# Recognition of liver fatty acid-binding protein by a nanobody

A site built to hold a fatty acid poses a mixed chemical problem: much of its lining is hydrocarbon, yet it contains polar and charged groups that are costly to bury without a partner. The target here, liver fatty acid-binding protein from a jawed vertebrate, presented that problem to a nanobody (VHH). All structures and outcomes described here were predicted by a model, and none was measured experimentally.

Target sequence: MNFSGKYQLQSQENFEPFMKAVGVPEDFIQKGKDLKGTTEIVQNGKHFKITVSSGTKVTKNEFTLGQECEIETMSGEKVKAVIDMEGNNKLVTTLKNIKSVTEISGDTLTNTMTLGDIVFKRISKRI

Starting nanobody: QWQLVESGGGLVQAGGSLRLSCTASGFTLSRFTTAWYRQTAGNEREWVAFINSDGDTRYAKSVKGRFTISRDNAKNTVYLQMNSLKPEDTAVYYCATSFFYDLLDEDLEYWGQGTPVTVSS

In silico complex, binder last:
């Protein structure tokens, strides 16, 4: 199973509860609902290149499974992470105390983020 | 109920200094990353500096050593101290707050309205 492809968000579950638990202001949450971006994944063996595009902003990161990397955010902040694969279809990591599991199944990419008791899920399709 | 307001811009001669302020109301800035960007006409916004929730800072190469970002939590304000200003620093300066939660998704970002800075030769 290969993660490579371009993906567009189809649906989200628990976006508002998740952001409220983090402390994001209500007006900020409402504006964030309309964000439309695309994500491109290029996988070559254990090496991944991720491109997140939103309007005029593009964030590019790359990592090798099991090796510590620095993820650059859109604000220019760098976050240390180790991304591992479970089985042949799940990427698992923790970023700033948020557990993230990304699963590929056919053309469907499911990203599940957990912080405390809140589980936020994003479902995207390969385009 | 909430907003980000930049202030402190203006006209200054090359070699001079200005201090920009970004004040939040309705939410706590120190829980998020705050960054300064700048934009000249016809160009994309350029990242300048950030301060994160842990107090870590980073600077664009073009401003390192001349600009300092800081935060006053009691005033809910982030500052950009700009020293040794050059005509190339002329731009509209924007404050933005952001929340990073996922590698595969765009950050949540919120922007102020901008404060113009002009550096004359």
């Amino acid at each position: 199973m290969n993660f490579s492809g371009k993906y567009q968000l189809q649906s989200q579950e628990n976006f508002e509860p998740f952001m409220k638990a983090v402390g994001v202001p209500e007006d900020f949450i409402q504006k964030g609902k309309d964000l439309k971006g695309t994500t491109e994944i290029v996988q070559n063996g254990k090496h991944f290149k991720i491109t997140v595009s939103s309007g005029t902003k593009v964030t590019k990161n790359e990592f090798t499974l099991g090796q510590e990397c620095e993820i650059e955010t859109m604000s220019g902040e760098k976050v240390k992470a180790v991304i591992d694969m479970e089985g042949n279809n799940k990427l698992v990591t923790t970023l700033k105390n948020i557990k993230s599991v990304t699963e590929i199944s056919g053309d469907t990419l499911t990203n599940t983020m957990t912080l405390g008791d809140i589980v936020f899920k994003r479902i995207s399709k390969r385009i | 109920q909430w907003q980000l307001v930049e202030s402190g811009g203006g006209l200054v001669q090359a070699g001079g200094s200005l201090r920009l302020s970004c004040t939040a109301s309705g939410f706590t800035l120190s829980r998020f990353t705050t960054a300064w960007y700048r934009q000249t006409a016809g160009n994309e916004r350029e990242w300048v500096a950030f301060i994160n929730s842990d107090g870590d800072t980073r600077y664009a190469k073009s401003v390192k050593g001349r600009f300092t970002i800081s935060r006053d939590n009691a005033k809910n304000t982030v500052y950009l101290q700009m020293n040794s200003l050059k005509p190339e620093d002329t731009a509209v300066y924007y404050c933005a707050t952001s929340f990073f939660y996922d590698l595969l998704d765009e950050d949540l970002e919120y922007w102020g309205q901008g404060t113009p800075v002009t550096v004359s030769s």

Residues are numbered sequentially along each chain, not by an antibody convention. In the starting model, the binder's CDR3 loop lay among hydrophobic side chains from the target's helices and strands and also reached target N111 and R122. CDR1, CDR2 and the framework met the target around V22–D27 and M74–E77. Each trial added mutations to the best design so far, called the reference, and was compared with it.

## The rim and the polar groups of the cavity

In trial 1, F50Y/D102S was predicted to improve binding and became the reference. Binder Y50 kept the ring contact with target G76 and E77 and added a hydrogen bond to the backbone of target K78. Binder S102 retained the aspartate's hydrogen bond to target N111 but gave up target S100 and M113. Removing a charge from largely nonpolar surroundings may have helped, although the two mutations were not separated.

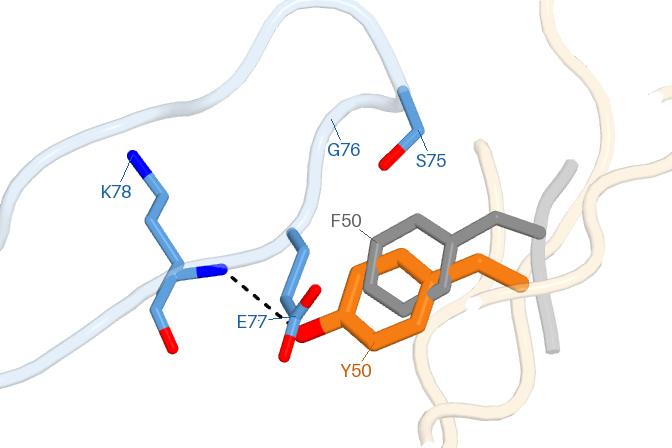
F50Y beside target G76, E77 and K78, with the old side chain in gray, the new one in orange and target residues in blue. Only one of the repeated predictions is pictured each time, with dashes for its possible hydrogen bonds; a bond that most other predictions lack is treated as absent in the text.

With S98D/Y101V in trial 2, predicted affinity fell sharply. Binder S98 had only grazed target S75, whereas D98 hydrogen-bonded to target T73 and S75. Binder V101, however, touched only target T73, abandoning the tyrosine's contacts with target M19, M113 and F120. The new hydrogen bonds apparently could not pay for the lost aromatic packing, the burial of a carboxylate, or both.

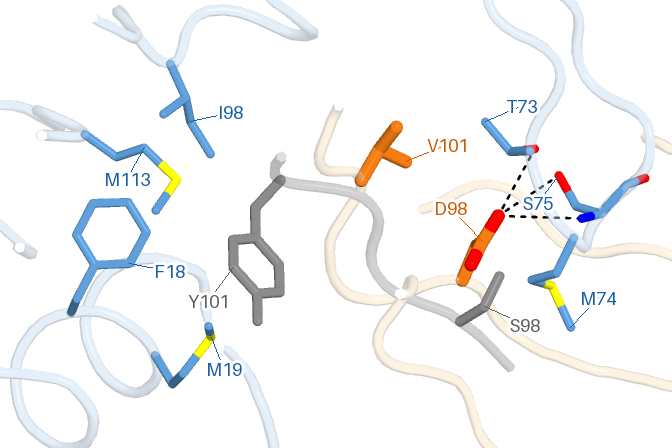
S98D/Y101V with target M19, T73, M74, S75 and M113.

Trial 3, F27W/R31H, left predicted affinity essentially unchanged and was not kept. The larger ring of binder W27 reached target F28 as well as P25, while H31 lost the arginine's hydrogen bond to the backbone of target V22. The effects may have cancelled, or both may have been small.

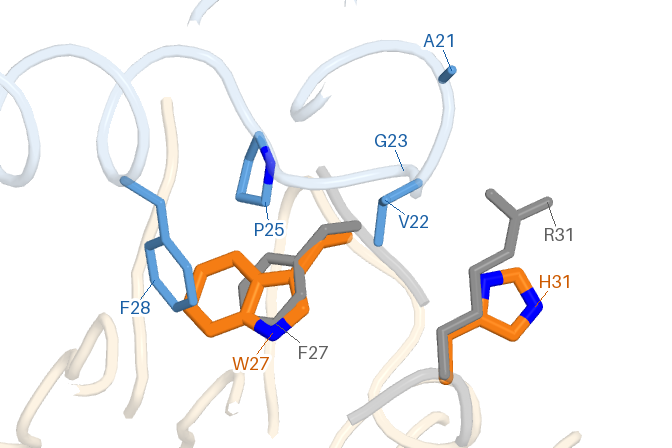
F27W/R31H near target V22, P25 and F28.

S98H/D105T, in trial 4, scored above the reference and replaced it. Binder H98 rested against target S75, which serine had scarcely reached. At binder position 105, a salt bridge to target R122 became a hydrogen bond from threonine. A neutral partner thus seemed sufficient for this arginine, perhaps because it cost less to remove from water, though either mutation could have supplied the gain.

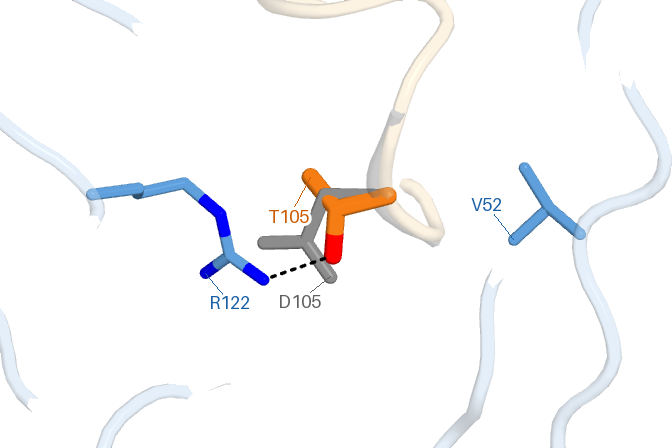
D105T with target V52 and R122.

Trial 5 introduced L104H/T105L, and the design was predicted to bind much more weakly. Binder H104 gained a hydrogen bond to target T102 but lost the leucine's packing and backbone hydrogen bond with target T39. Binder L105 lay against target M113 and R122 without hydrogen-bonding to the arginine. The polar and nonpolar side chains had in effect swapped places, probably leaving each less suited to its neighbours.

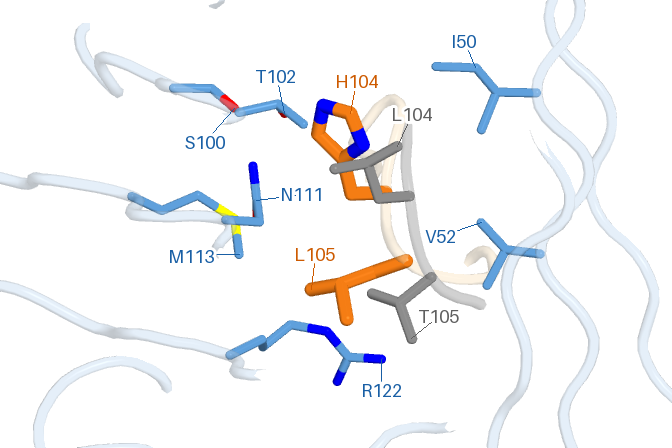
L104H/T105L among target I50, T102, N111, M113 and R122.

Predicted affinity decreased greatly with R31P/A35H/T105I in trial 6. Binder P31 remained marginal to the interface, and H35 gained a hydrogen bond to target S75, while binder W47 lost its bond to that residue's backbone. Like leucine, binder I105 touched target M113 but offered R122 no polar partner. This suggested a need for hydrogen bonding at position 105, although the CDR1 mutations may have contributed.

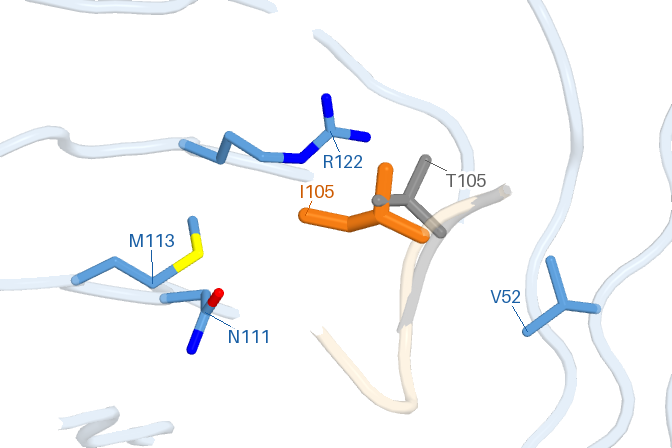
T105I beside target N111, M113 and R122.

## The loop around target S75 and the strand wall

In trial 7, L29I/Y50F/H98S scored below the reference. Binder position 29 made no lasting target contact with either side chain. The two reversions removed the hydrogen bond to the backbone of target K78 and most of the contact with target S75, which suggested that binder Y50, H98 or both had been useful.

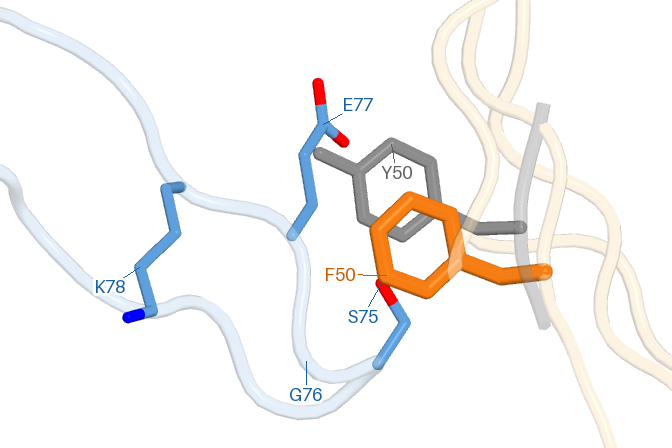
Y50F alongside target S75, G76, E77 and K78.

S102L/D107K, in trial 8, was predicted to impair binding severely. In the reference, binder S102 hydrogen-bonded to target N111 and binder D107 lay against target M74. The mutant could not be placed reliably on the target, so its contacts were unknown. Crowding at a small polar position and reversal of a charge were both plausible causes.

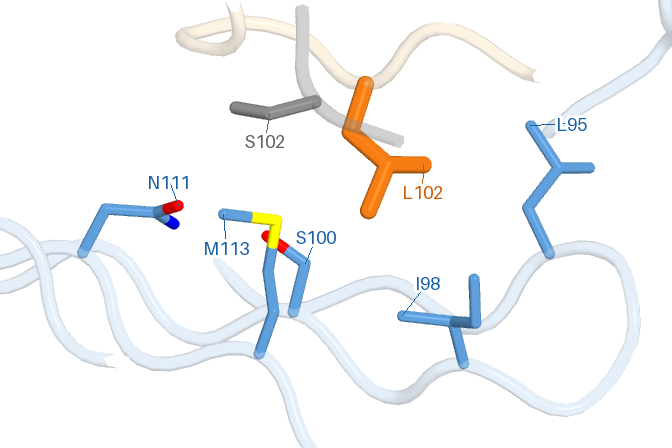
S102L with target L95, S100, N111 and M113.

Trial 9 combined R58G/L103I/Y110F, and predicted affinity rose, so all three mutations were carried forward. Binder I103 kept target I50, I71 and L95 and added F63, while binder F110 reached target P25 as well as F28. Binder G58 gave up the arginine's contact with target K78, and the hydrogen bond from binder Y50 to that residue also disappeared. A better hydrophobic fit may have outweighed these losses, but no single mutation could be credited.

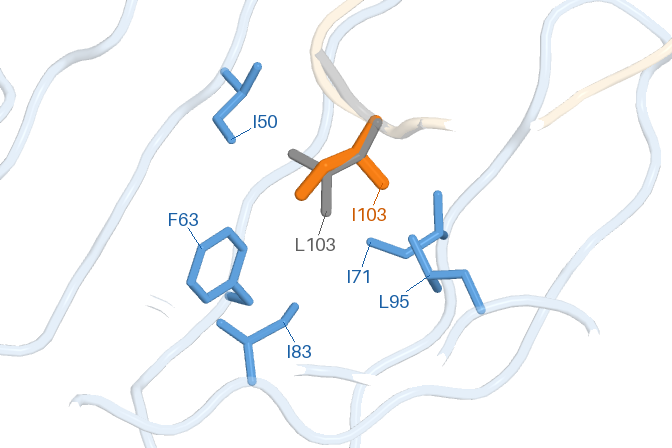
L103I among target I50, F63, I71 and L95.

## The helices and the facing rim

The F32M/N52H design of trial 10 scored far below the new reference. Binder F32 had covered target V22, G23 and V24; methionine met target F28 instead, and neighbouring binder R31 lost its hydrogen bond to the target backbone. Binder H52 preserved the bond to target E77 and added one to K96. Since position 52 gained contacts, loss of the flat ring at position 32 seemed the likelier cause.

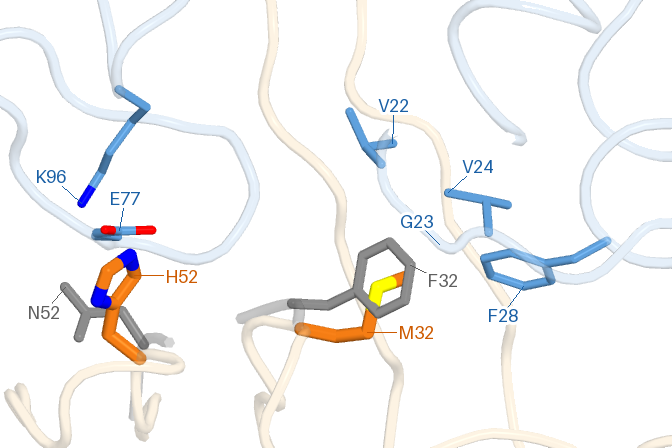
F32M/N52H with target V22, G23, V24, F28, E77 and K96.

Trial 11 tested F99D/D107V, and predicted affinity fell steeply. Binder F99 had nestled against target F18, M19 and V22, and binder D107 against target M74. No trustworthy arrangement of the mutant complex emerged. A carboxylate would be expected to suit that oily helical patch poorly, although the valine may also have done harm.

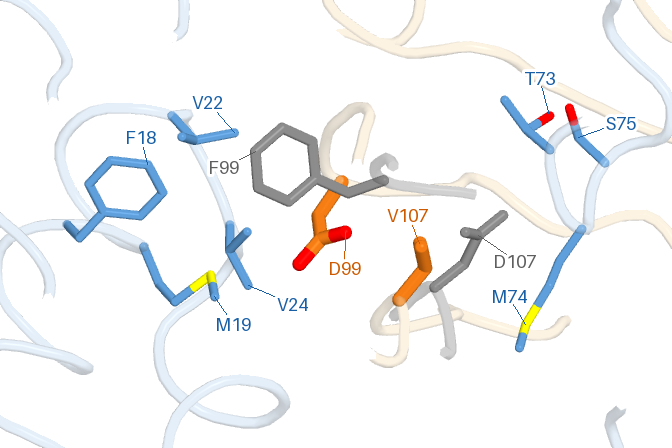
F99D/D107V with target F18, M19, V22 and M74.

In trial 12, Y50F/H98S/F110Y restored three starting residues and was predicted to bind far more weakly. Binder F50 and Y110 kept the same packing partners as their predecessors, but S98 lost target M74 and retained only a glancing contact with S75. This again pointed toward a role for binder H98, though the contacts did not explain the size of the decline.

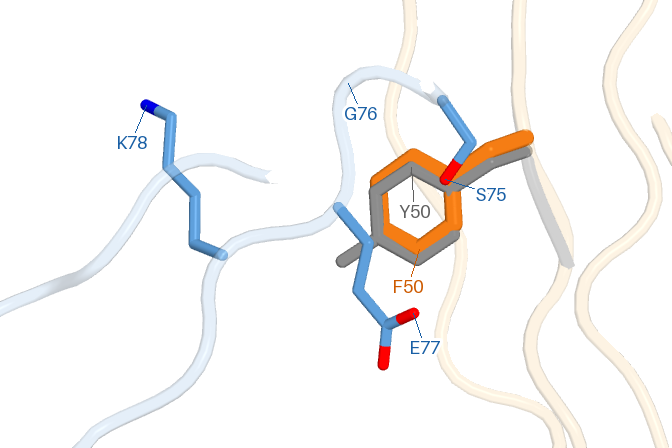
Y50F next to target G76, E77 and K78.

## The CDR3 loop between target M74 and the helices

Y50F/E106P, in trial 13, was predicted to impair binding greatly. Binder F50 still lay on target G76 and E77. Binder P106 touched target V52, S54 and M74 but lacked the glutamate's hydrogen bond to S54 and its contact with target L35. Binder T105 also lost its bond to target R122, so proline's constrained backbone may have disturbed the adjoining loop.

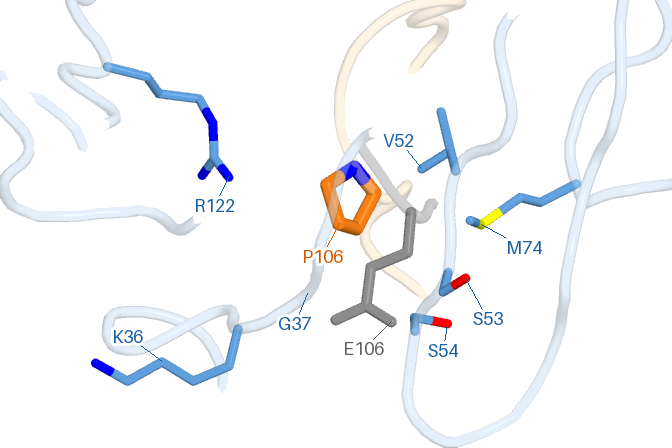
E106P near target V52, S54, M74 and R122.

With D107P/F110Y in trial 14, predicted affinity decreased sharply. Binder P107 still touched target M74, while Y110 kept target F28 but lost P25. Elsewhere, binder F99 moved from target F18 and M19 to P25 and F28. The mutations appeared to have reshaped CDR3 at the expense of a side chain that had not itself been changed.

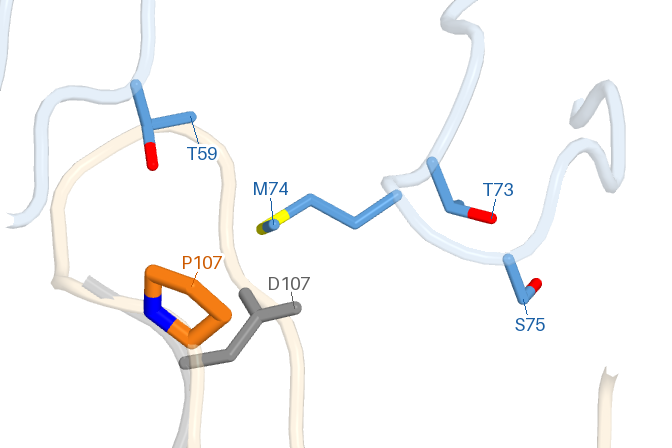
D107P beside target T73, M74 and S75.

Trial 15, F99P/D107N, scored far below the reference. Binder P99 reached only target V24, leaving the patch formed by F18, M19 and V22, and binder N107 scarcely met target M74. Binder F100 was also displaced from target T73, L95 and K96. Replacing a large ring with proline probably unsettled the loop, though loss of the charge at position 107 could not be excluded as a cause.

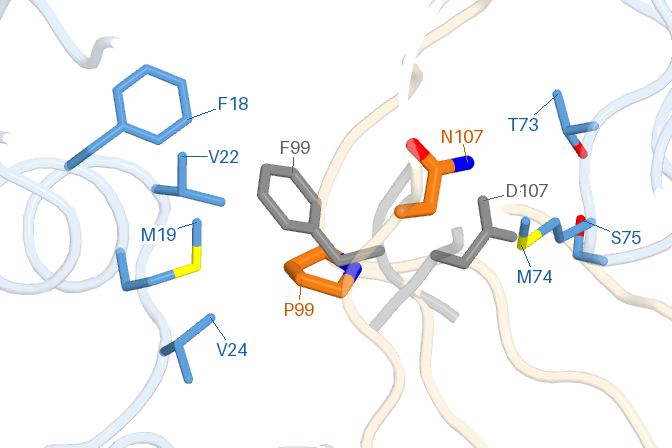
F99P/D107N with target F18, M19, V22, V24 and M74.

In trial 16, the F32I/F100H design was predicted to bind much more weakly. Binder I32 made no persistent contact where phenylalanine had covered target V22–V24. The more polar binder H100 kept target T73 but lost L95 and K96. Both positions shed packing, and isoleucine, like methionine before it, did not reproduce the contacts of the ring at position 32.

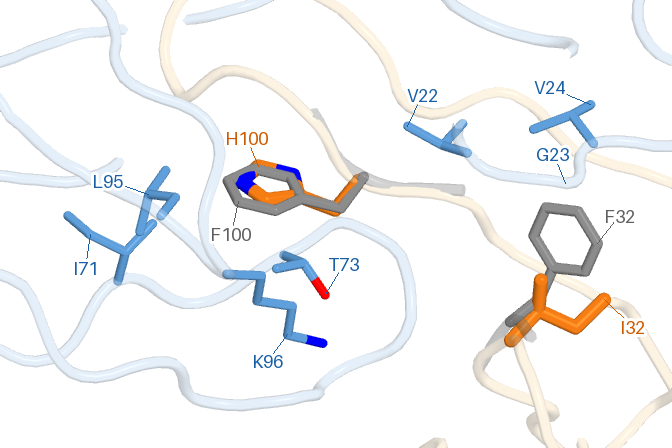
F32I/F100H with target V22, G23, V24, T73, L95 and K96.

Trial 17 introduced G26D/E106G, and predicted affinity fell by a large margin. Binder G26 had only brushed target P25, whereas aspartate brought a negative charge close to target D27. Binder G106 lost the hydrogen bond to target S54 and nearly all of the glutamate's packing. Charge repulsion, an unfilled space and a looser loop could each have contributed.

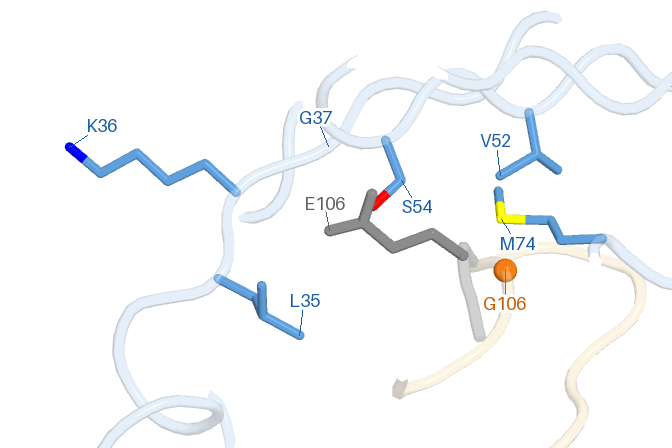
E106G with target L35, V52, S54 and M74.

## The interface as a whole

The best design was the reference established in trial 9. It carried F50Y/R58G/S98H/D102S/L103I/D105T/Y110F, scored far above the starting nanobody and had a confidently predicted interface.

Final nanobody: QWQLVESGGGLVQAGGSLRLSCTASGFTLSRFTTAWYRQTAGNEREWVAYINSDGDTGYAKSVKGRFTISRDNAKNTVYLQMNSLKPEDTAVYYCATHFFYSILTEDLEFWGQGTPVTVSS

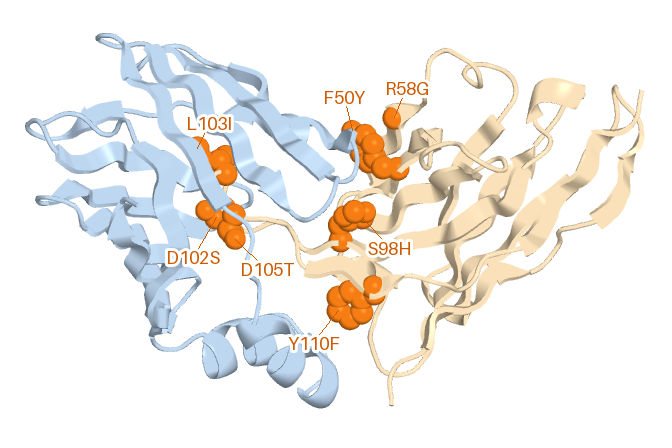
The final complex, with the target in pale blue, the binder in pale orange and side chains that differ from the start as orange spheres.

Because mutations were always tried in groups, the preferences at single positions remained inferences. The predictions favored a binder with a substantial hydrophobic core in CDR3: aromatic F99 against the target's helices, F100 by target L95, and Y101 among target M19, M113 and F120. Aliphatic binder residues I103 and L104 lined the strands, while L108 and F110 met target F28. At the rim, the favored binder placed F32 over target V22–V24, H98 against target M74 and S75, and Y50 along target G76 and E77, with binder T33 and N52 hydrogen-bonding to that glutamate.

For the cavity's polar groups, the predictions favored small neutral partners, with binder S102 at target N111 and binder T105 at target R122. They also favored keeping binder E106, bonded to target S54, and D107, beside target M74. The binder changes they disfavored were loss of the large rings at positions 32 and 99–101, bulky nonpolar side chains at 102 or 105, proline at 99, 106 or 107, and new negative charges against the hydrophobic lining or near target D27.